# Side-chain choices in a nanobody against a DUF3168 protein

The target was a DUF3168 domain-containing protein from Microbacterium, possibly just one domain of it. Its site combined strands, neighboring loops and a short stretch of helix.

Target sequence: MVGYAELRARLENDLLAEIPAGTFQFVPVQKNIDRPSKPTLMLKLSSVSRHVAAQGVLMPTFVLTVISEKTDPGQADQHLDELLDILLAPIQRLRWVAFRGADKVSFQSKYTAYDIQLEALTAIKKAE

Starting nanobody (VHH): EVQLVESGGGLVQAGGSLRLSCVASGITIEDRLLAWYRQPPGNERDWVATIYRERTFYADSVKGRFTVSRDNAKNTLYLQMNSLEPEDTATYYCWDWNYNIWGQGTLVTVSS

Structure prediction before any mutation:
Amino acid sequence: MVGYAELRARLENDLLAEIPAGTFQFVPVQKNIDRPSKPTLMLKLSSVSRHVAAQGVLMPTFVLTVISEKTDPGQADQHLDELLDILLAPIQRLRWVAFRGADKVSFQSKYTAYDIQLEALTAIKKAE
Amino acid sequence: EVQLVESGGGLVQAGGSLRLSCVASGITIEDRLLAWYRQPPGNERDWVATIYRERTFYADSVKGRFTVSRDNAKNTLYLQMNSLEPEDTATYYCWDWNYNIWGQGTLVTVSS
């Protein structure tokens, strides 16, 4: 059974394997960005929950933040919709991950981003 | 387009057996988390069983009597129901976790 730190790294690797090479860069969640040359991805663990239909399986929720490098609001808004189109099929190909929604948000008061809600599957260790 | 279609429901006497099928299209069921739920008349939809990869999980009320399985070649999820009781009377639904998609259901009636 994989721990949550390893699960985040596995999700990053699986996403990178499915998206067009060189289109995005992953940056640690705590790092500030300044004039990136291409779209930025950040992946954080948001919560862990149980689902009644998946008793014995924990479902960590991740937020994949997609940040457009465009600083003009109109350009960034349109660019984010294109970036979401690029990401959705790769996300849906990951059978252990489920897309649950995306919301446009402000990032560092300067950039526009999508917060993409992802649920993931991991097994709960049995008692015994 | 993802679609789930249940079949195999019907009228059965208490103590009998039924096998329900859920045929999937638009997805490959291999390794996916899929579940059976049931809705007794006038009641809420209750969880019955889940399969995820090689693991299966069951509600306490059906453990030892029901078995969930899948046939990847037929893209079909099964629920084998043995030792049926009148309390098992319900409309049975299959559910896919990834898309949050339900089938239309198949009615099982267990007579005493």

Numbering runs sequentially along each chain, without an antibody scheme. Every structure and outcome here reflects a computed picture of the interface, with nothing measured at the bench. Each candidate was made from, and compared with, the best design up to that point, called the parent sequence.

## The CDR loops around target Q92 to R100

The first candidate combined R55->N in CDR2 with W97->Q in CDR3. R55 had only grazed the target, whereas W97 had lain against target W96 to A98 and E119 to L121, hydrogen bonding to E119 and, through its backbone, R100. The predicted effect was strongly negative. No reliable pose emerged, plausibly because glutamine could not replace the broad indole surface.

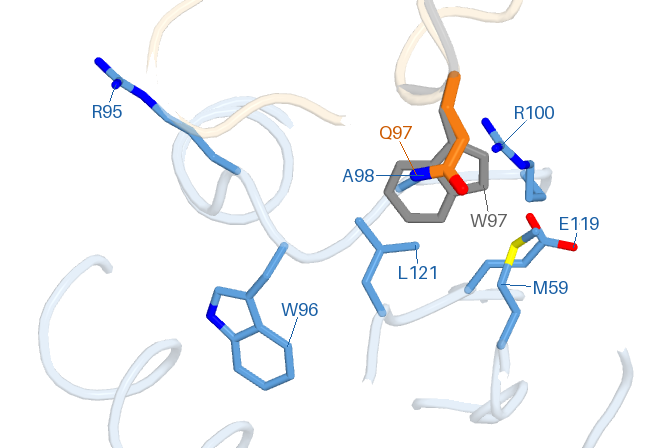
W97->Q, laid onto the earlier design's pose near target W96, R100, E119 and L121, with the old side chain gray, the new one orange and target residues blue. Throughout, dashed lines are the polar contacts of just the one model drawn; some don't hold up in repeat predictions, and the text doesn't count them.

In CDR1, T28->Y and R32->K altered two neighbors of target R95: T28 had touched it, and R32 had held a like charge nearby. Predicted binding was sharply reduced, and the nanobody could not be placed with confidence. Lysine kept the positive charge, and tyrosine may have been too bulky.

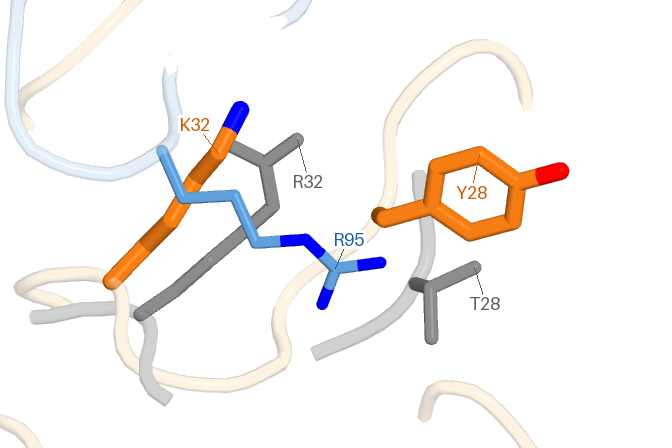
R32->K and T28->Y beside target R95.

Next came T28->Q with Y99->D, replacing residues that had rested on target R95 and Q92, respectively. The pair was computed to be highly unfavorable and gave no convincing pose. Trading a ring for a short, charged side chain may have cost useful packing, though either change could have been responsible.

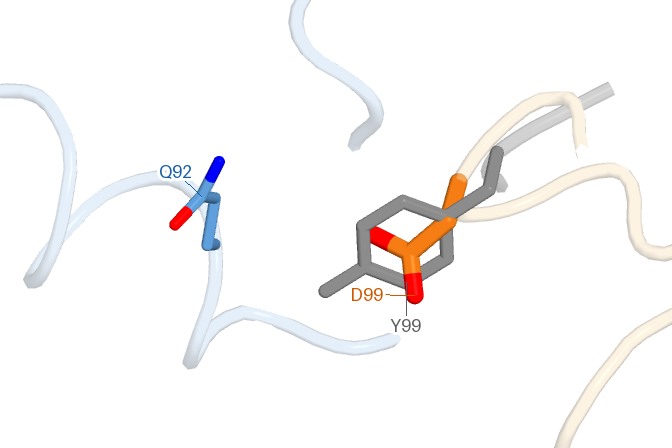
Y99->D beside target Q92.

Y99->F, made alone, removed just the hydroxyl from the ring against target Q92. It was predicted to improve binding and entered the parent sequence. F99 still leaned on Q92, suggesting that the ring sufficed there, although the contacts did not explain the gain.

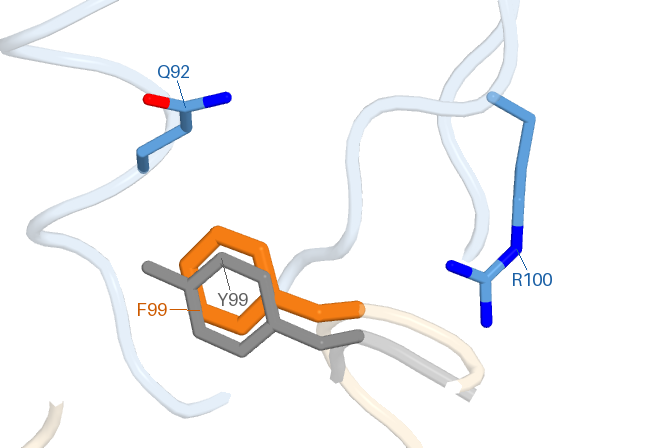
Y99->F with target Q92 and R100.

## CDR2 and CDR3 along the target's loops and strands

F57->P was paired with N100->Y. F57 had covered target A54, Q55 and V57, while N100 had hardly reached target R100. The predicted effect was negative. Y100 met R100 and hydrogen bonded to target E119, but P57 retained only Q55. Losing the aromatic ring, or constraining the backbone with proline, may have outweighed the additions.

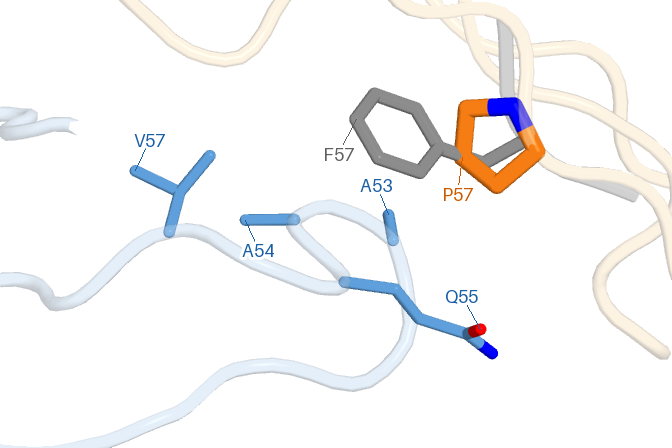
F57->P near target A54, Q55 and V57.

Another candidate joined R55->I to N98->Q. R55 had brushed target I124, and N98 had hydrogen bonded to the backbone of target R95 and V97, with its own backbone bonding to target R100. Predicted binding was improved, and both changes were carried forward.

I55 settled against I124. Q98 bonded to the backbone of target Q92, L94 and V97, touched R95 and A98, and kept the R100 bond, while binder W97 regained its bond to target E119. Glutamine's extra methylene probably brought the amide within reach of more backbone partners, although neither change was tested separately.

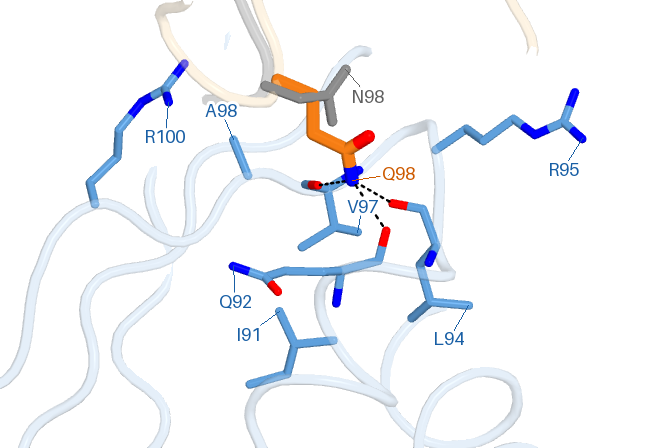
N98->Q among target Q92, L94, R95, V97 and R100.

Y52->S and W95->N replaced rings that had contacted target L121 and H51, respectively. Together they were predicted to impair binding severely. Neither new residue held a steady contact, and binder W97 lost its packing against target M59 and its E119 bond. The small polar side chains likely left the interface underfilled.

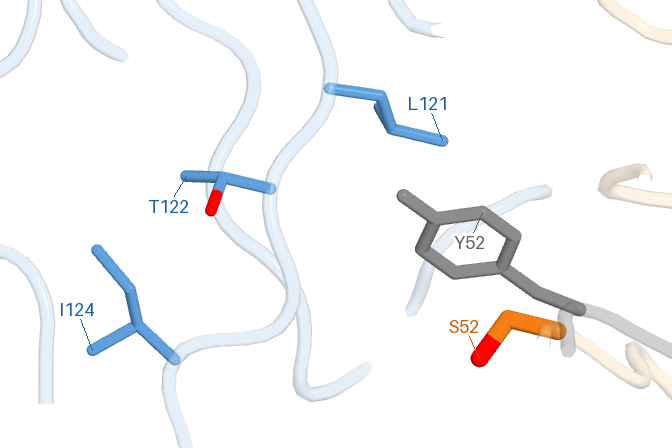
Y52->S near target L121, T122 and I124.

I55->E put a charge where isoleucine had touched target I124. Predicted binding was essentially unchanged, so the parent sequence kept I55. Glutamate found no lasting partner, which suggested that this contact mattered little and that Q98 was the likelier source of the earlier gain.

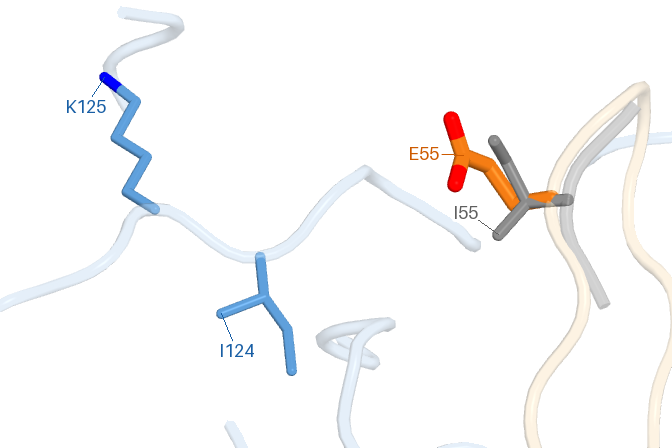
I55->E near target I124 and K125.

Y52->W and I55->Y enlarged the residues lying against target L121 and I124. The predicted effect was about neutral, and neither was adopted. W52 spread across target V57, L121, T122 and A123, while Y55 made no consistent contact. There seemed to be room for a larger ring at binder position 52, but touching more residues brought no evident benefit.

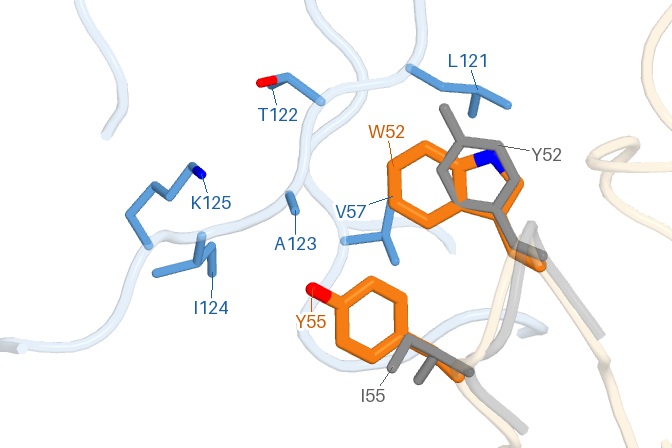
Y52->W and I55->Y with target V57 and L121 to K125.

## Target R95 and the surface between H51 and L121

E30->D and L33->F were made together in CDR1. The backbone of E30 had hydrogen bonded to target R95, and L33 had touched target L121. This candidate was computed to be favorable and became the parent sequence.

D30 kept the backbone bond and added a salt bridge to R95, while F33 spanned target A53, A54, L121 and I124. The shorter acid may have positioned its charge better, and the ring may have filled a nonpolar space between two target loops. Their contributions could not be separated.

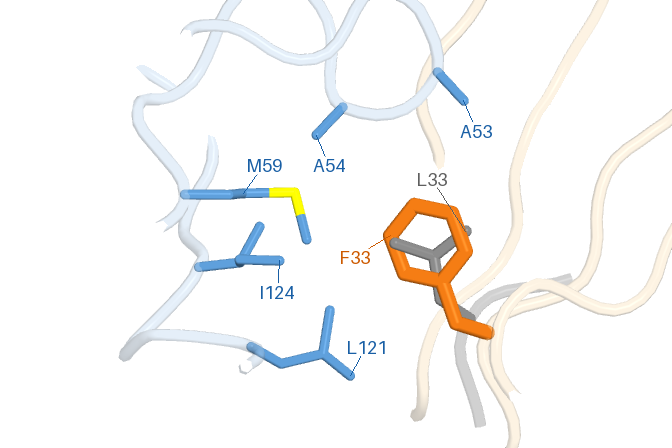
L33->F among target A53, A54, M59, L121 and I124.

W95->H shrank the binder ring that had rested on target H51. Predicted binding stayed about the same, and W95 was retained. H95 had no stable contact, but binder F33 now reached H51, so neighboring packing may have compensated.

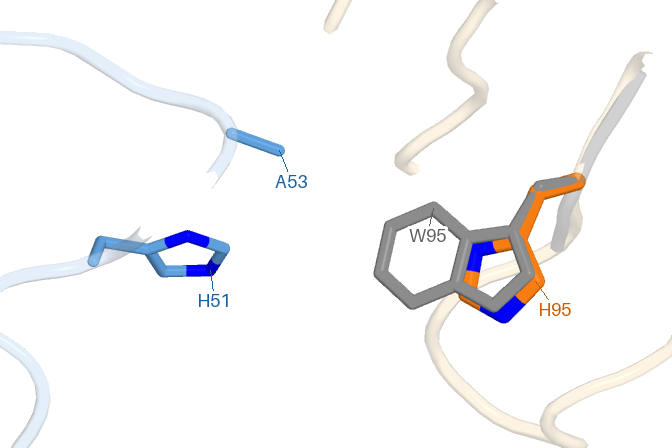
W95->H near target H51 and A53.

T50->I and Y52->F each removed a hydroxyl. T50 had hydrogen bonded to the backbone of target A53, and Y52 had lain against target L121 and I124. Predicted binding was reduced. I50 merely skimmed target H51, A53 and A54, and F52 kept only L121. The lost hydrogen bond was a plausible cause, since isoleucine's side chain cannot satisfy a polar backbone group.

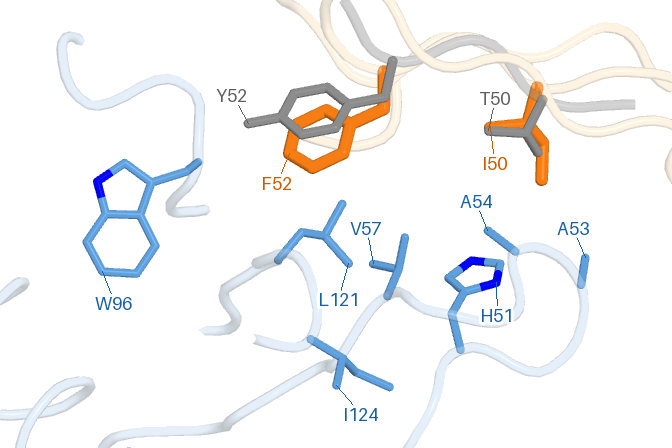
Y52->F and T50->I with target H51, A53, A54, L121 and I124.

F33->Y added a hydroxyl to the ring nestled among target A53, A54, L121 and I124. That single change was predicted to impair binding greatly. Y33 hydrogen bonded to target H51 and still touched L121, but left the other three, and binder W95 lost its H51 contact. Accommodating the hydroxyl apparently drew the ring out of its nonpolar seat, a cost the new bond did not repay.

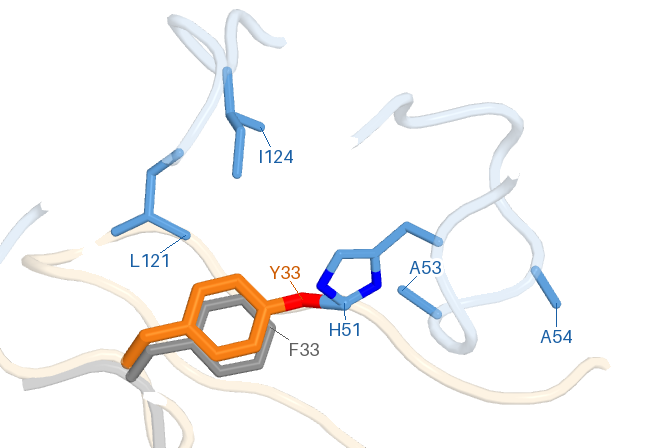
F33->Y among target H51, A53, A54, L121 and I124.

## The strand at target E119 and the flanking loops

Y58->F accompanied W97->F. Y58 had scarcely met target Q55, while W97 had covered target M59, W96 to A98 and E119 to L121. The predicted effect was strongly negative. F58 had no persistent contact. F97 kept the backbone bond to target R100 but lost W96, V97, A120 and the E119 hydrogen bond. Together with the glutamine candidate, this suggested that the site preferred both tryptophan's size and its ring NH, though neither candidate isolated position 97.

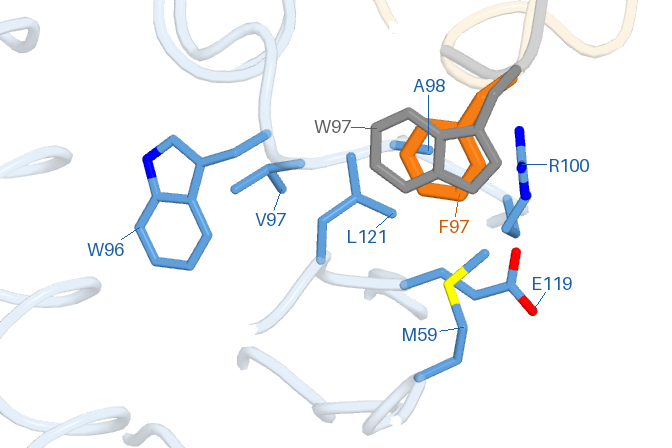
W97->F with target M59, W96, V97, R100, E119 and L121.

T28->Q was tried again, this time with T50->Y. The threonines had hydrogen bonded to target R95 and the backbone of target A53, respectively. The combination was computed to be very unfavorable. Both bonds disappeared: Q28 only grazed R95, and Y50 rested on target A54. Binder F33 also lost A53 and A54, suggesting that tyrosine crowded a space suited to a small residue.

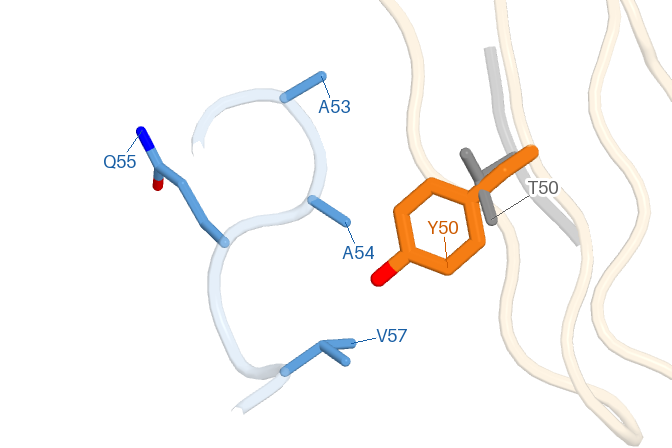
T50->Y beside target A53, A54, Q55 and V57.

F57->V was combined with Q98->L. F57 had contacted target A54, Q55, I124 and K126, and Q98 had bonded to the backbone of target Q92, L94 and V97. Predicted binding was greatly reduced. Binder V57 just reached Q55, and L98 preserved the packing on target R95 and A98 and the backbone bond to R100, but none of the amide's bonds. Both losses likely mattered, as valine lacked the reach and leucine the polarity.

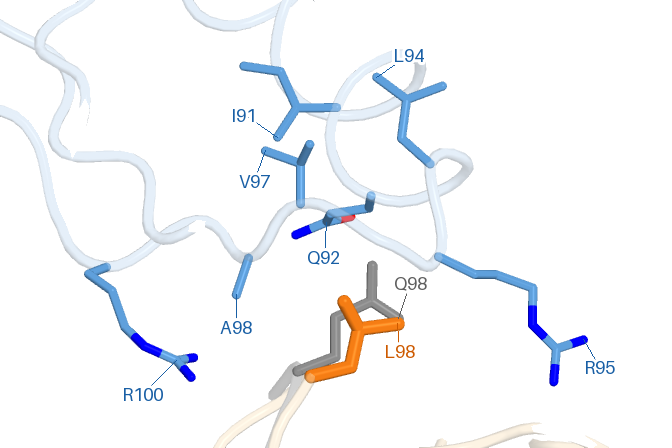
Q98->L among target Q92, L94, R95, V97 and A98.

Y52->R and F57->M put flexible chains in place of two CDR2 rings. Y52 had touched target L121 and I124, and F57 had bridged target A54 and Q55 to I124 and K126. These changes were predicted to impair binding heavily. With no dependable pose, there were no contacts to explain why, but the loss of flat packing surfaces would fit the other candidates at both positions.

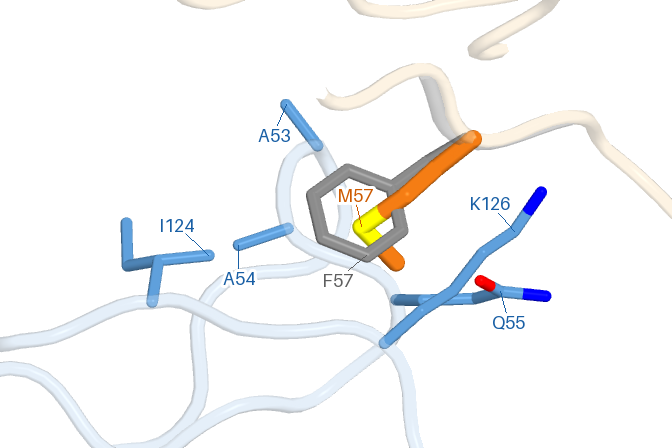
F57->M, laid onto the earlier design's pose near target A54, Q55, I124 and K126.

## The interface as a whole

The best design carried E30->D, L33->F, R55->I, N98->Q and Y99->F. Its predicted binding was greatly improved over the start, and its interface was modelled with confidence.

Final sequence: EVQLVESGGGLVQAGGSLRLSCVASGITIDDRFLAWYRQPPGNERDWVATIYREITFYADSVKGRFTVSRDNAKNTLYLQMNSLEPEDTATYYCWDWQFNIWGQGTLVTVSS

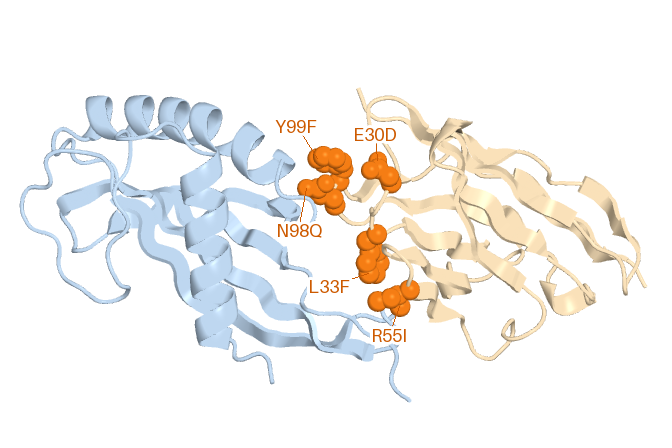
The whole final complex, with the target pale blue, the binder pale orange and side chains that differ from the start as orange spheres.

In CDR3, the predictions favored tryptophan at 97 to cover the target's strands and bond to E119, glutamine at 98 to reach the target backbone, and phenylalanine at 99 against target Q92. In CDR1, they favored phenylalanine at 33 between target A53 and L121, with aspartate at 30 and threonine at 28 engaging target R95. In CDR2, they favored a small hydrogen-bonding residue, threonine, at 50, and aromatic rings at 52 and 57. Binder positions 55 and 95 were more forgiving, tolerating glutamate and histidine, respectively.

The clearest thing to avoid was a hydroxyl on the ring at binder position 33. On the less direct evidence of paired changes, the predictions also disfavored shrinking W97, removing the amide at 98, enlarging T28 or T50, and giving up the rings at 52, 57 or 99.